The target is the protein component of ribonuclease P from Eggerthellaceae, part of the enzyme that trims precursor tRNAs. The site covers a helix near the N-terminus, the strands beside it and a neighbouring basic patch, and the binder is a nanobody. Every structure and outcome here comes from computational prediction rather than measurement, so real binding may differ.

Target sequence: MRNTIKSSTEISSIFTHGKRYNTSGMTLIVLDAQHGPSGRVAFIAGKKNGNAVWRNAAKRRMRALCADFGGSISGLDIVFLAKRRILQLPYQKLQNEGMKIMRSLRKEEAQRNEQEA

Starting nanobody, numbered sequentially rather than by an antibody scheme: DVQLVESGGGLVQAGGSLRLSCAASGFTVIDSGMYWGRQAPGKGREWVSGILAGSTRAAYASSVKGRFTISRDNAKNTLYLQMNNLKPEDTALYYCVKVNFSGDGDDNDYDDFEYWGQGTQVTVSS

At the outset, the nanobody's Y35, W47, L52 and A59 gather around target T16, H17 and R20. CDR3 covers a hydrophobic patch including target I11, F15 and I44, and forms salt bridges to R20, K48 and K59. Each step mutates the template, meaning the best design so far.

The first step, G50→Q in CDR2, is predicted to be strongly deleterious. The glycine only grazes target T16 and H17, and with glutamine there is no reliable pose for the complex. Probably the helix lies too close to leave room for a long side chain.

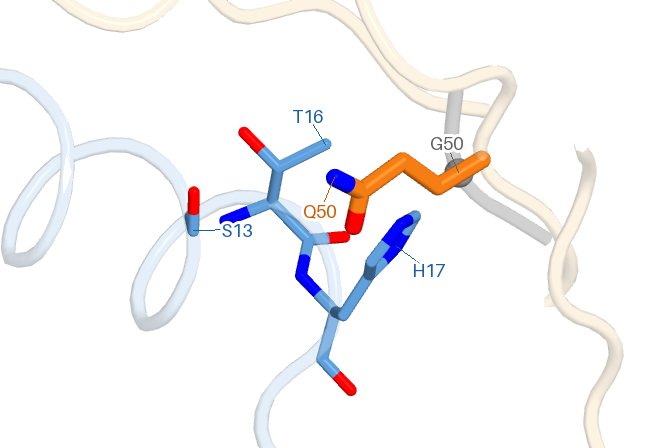
G50→Q laid onto the template's pose near target S13, T16 and H17, with the old side chain gray, the new one orange and target residues blue. Throughout, dashed lines are the polar contacts of just the one model drawn; the text follows the consensus of the predictions, so the two can differ.

G33→Y + G50→E + A58→T + N108→E underperforms badly in silico. The original residues make only glancing contact, around target T16, H17 and K47, and the variant cannot be placed with confidence. Crowding at binder position 50 could suffice, though the mutations cannot be separated.

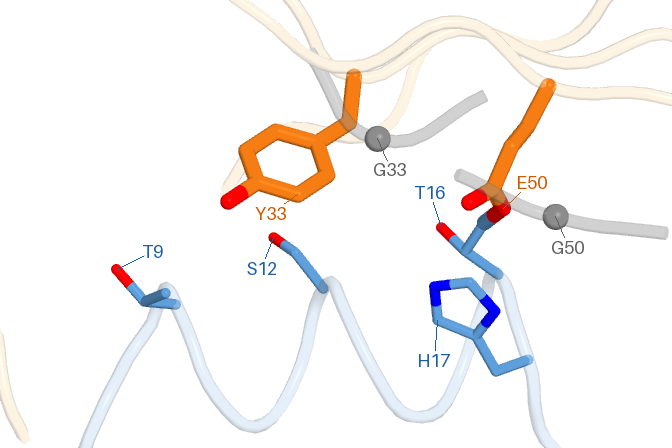
G33→Y and G50→E beside target T9, S12, T16 and H17.

A59→N + F101→I is predicted to improve binding and becomes the template. In CDR2, asparagine rests against target H17 as alanine did. In CDR3, isoleucine keeps target S8 and I11, adds S12 and F15, and gives up I44, which binder Y110 now reaches. The smaller, branched side chain may fit the helix better, but either mutation could carry the gain.

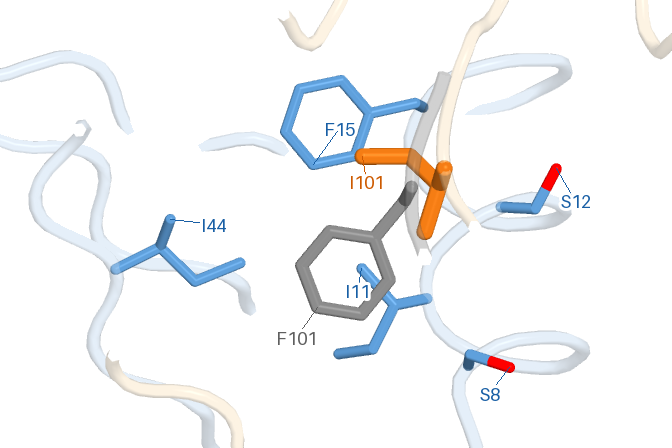
F101→I among target S8, I11, S12, F15 and I44.

Next, G33→D + A58→T is expected to enhance affinity, and both mutations are kept. Where the CDR1 glycine skimmed target T16, aspartate lies against it and hydrogen-bonds to S12, a plausible match between a short acceptor and a hydroxyl-rich helix face. Binder T58 still hardly meets H17. Elsewhere, binder N59 gains a hydrogen bond to the H17 backbone, while F113 leaves target F15. D33 looks the likelier contributor, though it is not tested alone.

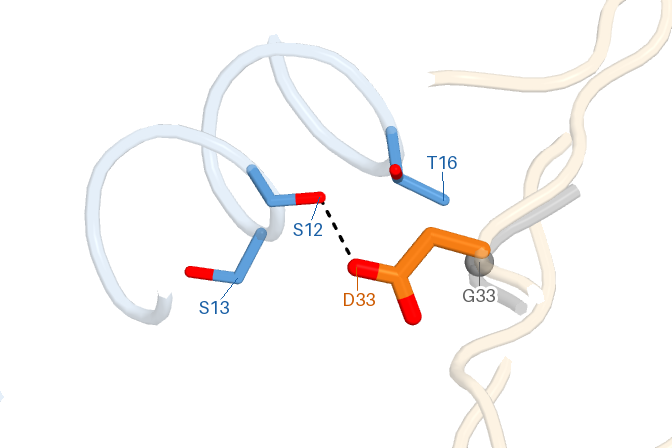
G33→D with target S12, S13 and T16.

D33→P + D112→R is predicted to impair binding severely, leaving no dependable pose. Proline cannot make D33's hydrogen bond to target S12. In CDR3, D112 lies against target F15 and I44 and holds K48 through a salt bridge and a backbone hydrogen bond, so arginine would bring like charges together. Either change might be responsible.

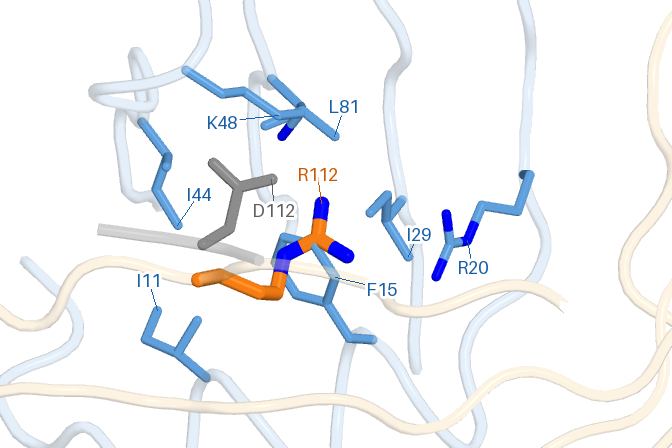
D112→R overlaid on the template's pose, near target F15, I44 and K48.

D112→Y alone is predicted to be neutral, so the template stands. Tyrosine loses the polar bonds to target K48 but spreads over F15, I44, G46, K48 and L81. Meanwhile, binder Y35 and W47 lose their packing against target R20 and G18, respectively. The added surface may simply offset these losses.

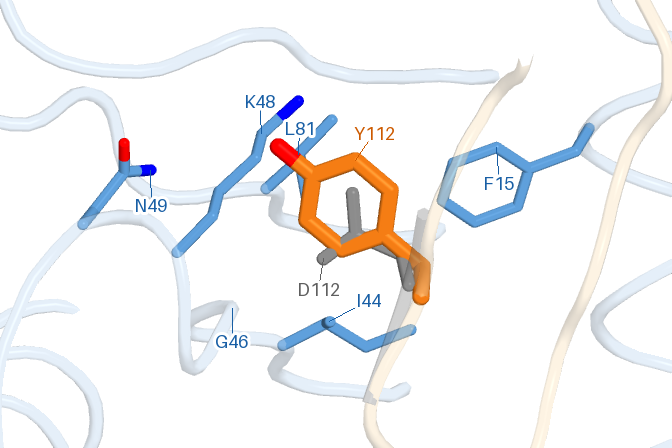
D112→Y with target F15, I44, G46, K48 and L81.

N59→L + Y110→L is expected to reduce affinity and is dropped. L59 stays against target H17 but cannot hydrogen-bond to its backbone. In CDR3, Y110 bonds to the backbone of target I5 and S7 and nestles against S7, S8, I11 and I44, whereas leucine retains only I44. New hydrogen bonds from binder G103, G105 and N108 apparently fail to compensate, and Y35 and W47 lose the same packing as in the previous step.

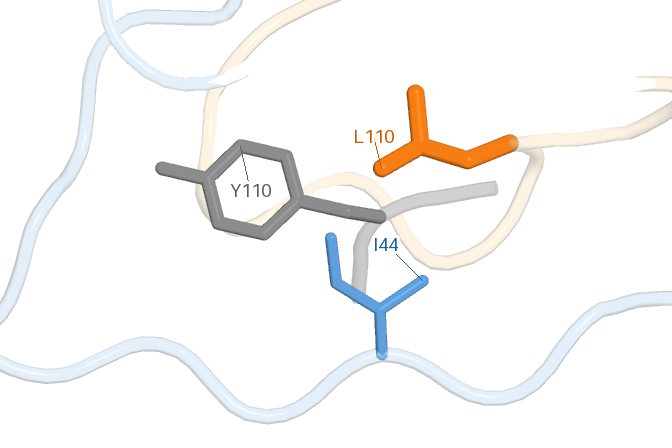
Y110→L beside target I44, with the template laid onto the new pose.

With D112→P, the design outperforms the template in silico and replaces it. Proline keeps target F15 and I44 while giving up the bonds to K48, so that salt bridge appears dispensable. No new contact explains the gain. Proline may stiffen CDR3 in a suitable shape, which tyrosine would not do, while removing a charge from a hydrophobic surface.

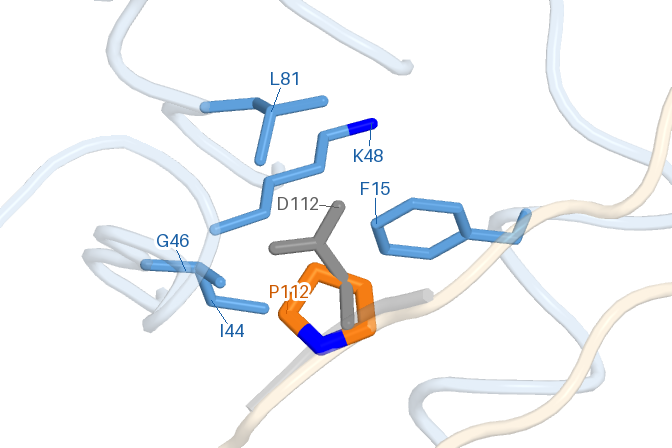
D112→P with target F15, I44, G46, K48 and L81.

T56→G + G105→S is predicted to be highly deleterious. Binder T56, in CDR2, has no lasting contact with the target, and G105, in CDR3, merely brushes target K6, yet no convincing complex emerges. The contacts do not explain this, although adding or removing glycine can alter loop conformation.

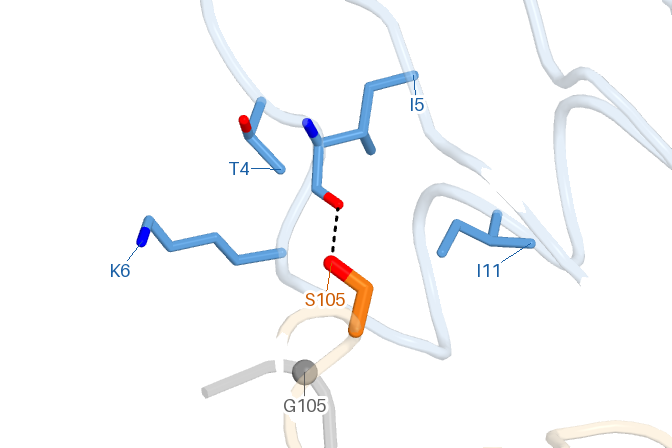
G105→S near target T4, I5, K6 and I11.

G50→R + G105→S is expected to reduce affinity sharply. Both glycines touch the target only lightly, and replacing them leaves the pose uncertain. Arginine near target T16 and H17 would face the same shortage of room inferred for glutamine and glutamate.

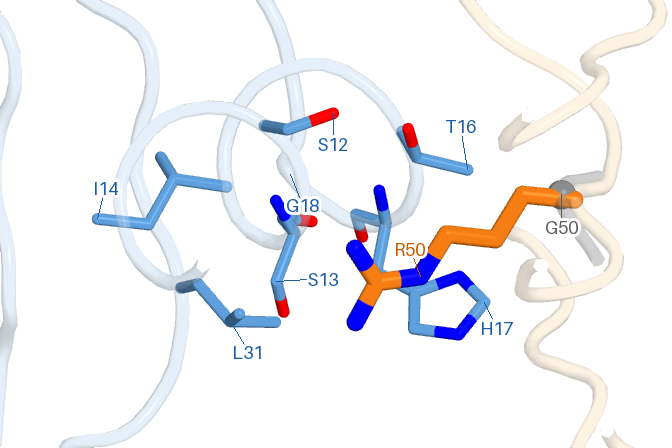
G50→R superposed on the template's pose, near target S13, T16, H17 and G18.

N100→V + G105→S performs about as well as the template in silico and is not adopted. CDR3 position 100 stays clear of the target. S105 skims target K6 and S7, and binder Y110 trades a hydrogen bond to the I5 backbone for one to K6. Serine thus seems tolerable, which points to T56→G and G50→R as the causes of the preceding losses.

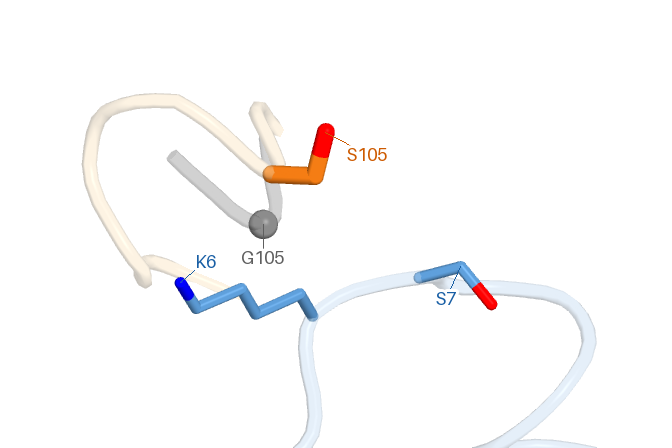
G105→S beside target K6 and S7.

I30→R + G54→R + N100→V + F113→E is predicted to be beneficial, and all four mutations enter the template. They span the three CDRs, and none of these positions contacts the target steadily before or after, F113 having already lost its initial contacts. The only addition is binder Y35 settling against target T16. The effect may be indirect and cannot be assigned to one mutation.

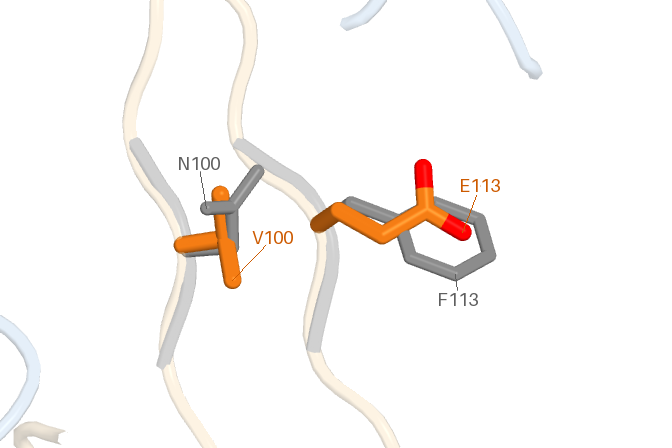
F113→E and N100→V, with no target residue close enough to draw.

R57→I, in CDR2, is expected to leave affinity essentially unchanged and is not kept. Arginine grazes target H17 and Q34, and isoleucine only H17, suggesting that the charge contributes little at this edge.

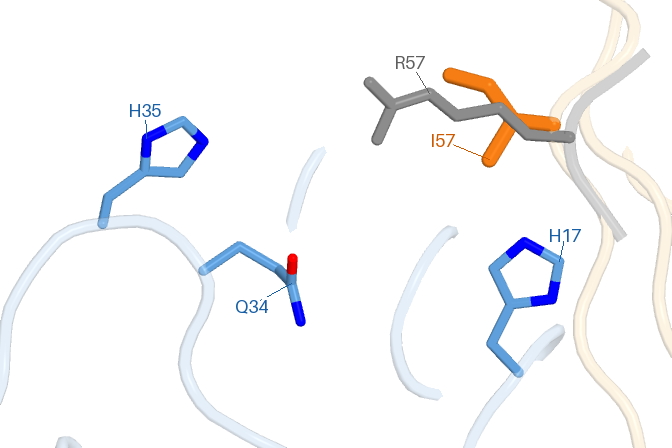
R57→I near target H17, Q34 and H35.

Y35→D + G105→L is predicted to impair binding greatly, with no trustworthy pose. Binder Y35, in CDR1, leans on target T16 and R20 and hydrogen-bonds to the latter. Aspartate complements arginine's charge but lacks the ring's reach and surface. Leucine could also disturb the loop near target K6, so the cause remains ambiguous.

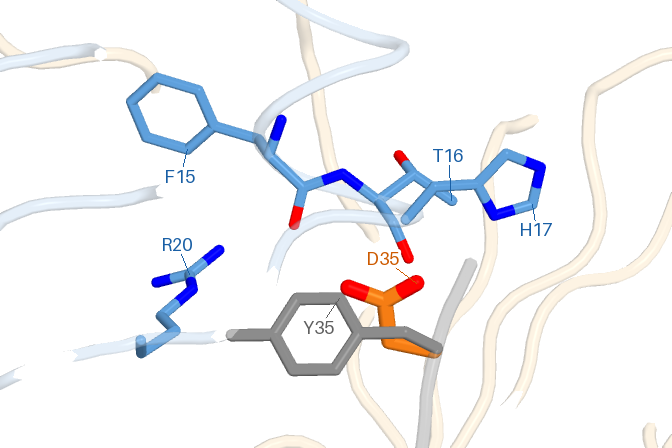
Y35→D laid onto the template's pose, with target F15, T16, H17 and R20.

R57→L is predicted to be neutral, and arginine stays. Like isoleucine, leucine loses the faint contact with target Q34 and just brushes H17, consistent with a permissive position.

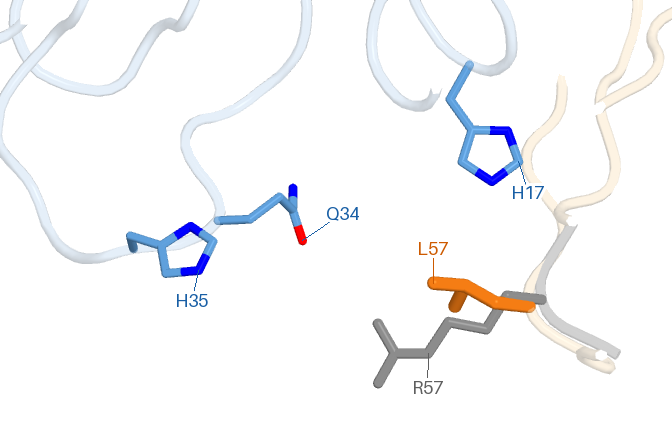
R57→L near target H17, Q34 and H35.

The best design carries I30→R + G33→D + G54→R + A58→T + A59→N + N100→V + F101→I + D112→P + F113→E. It far outperforms the starting nanobody in silico, and its interface is confidently predicted.

Final sequence: DVQLVESGGGLVQAGGSLRLSCAASGFTVRDSDMYWGRQAPGKGREWVSGILARSTRTNYASSVKGRFTISRDNAKNTLYLQMNNLKPEDTALYYCVKVVISGDGDDNDYDPEEYWGQGTQVTVSS

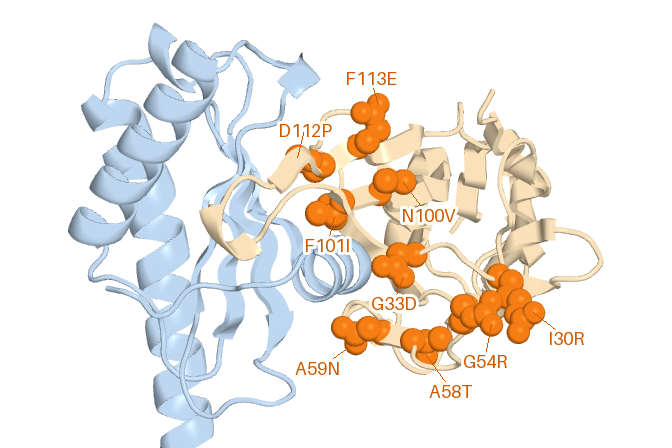
The final complex, with the target pale blue, the binder pale orange and side chains that differ from the start as orange spheres.

Against this target, the predictions favor compact hydrophobic side chains surrounded by well-placed polar groups. Binder V99, I101 and P112 cover the patch formed by target I11, F15 and I44, while L52 lies along S13, T16 and H17. Short polar residues suit binder positions 33 and 59, bonding to target S12 and the H17 backbone. Aromatics that also hydrogen-bond anchor the edges: binder Y35 at target R20, W47 at T16, and Y110 along the backbone from I5 to S7. Acidic residues meet the basic rim, with binder D109 pairing with target R55 and K59, and E114 with R20.

The predictions also favor keeping glycine at binder position 50, where every long side chain tried accompanies a large loss. On weaker evidence from combined mutations, they argue against glycine at 56, replacing Y35 or Y110, or removing the hydrogen bonds at 33 and 59. Hydrophobic replacements at 57 and extra aromatic surface at 112 bring no predicted gain.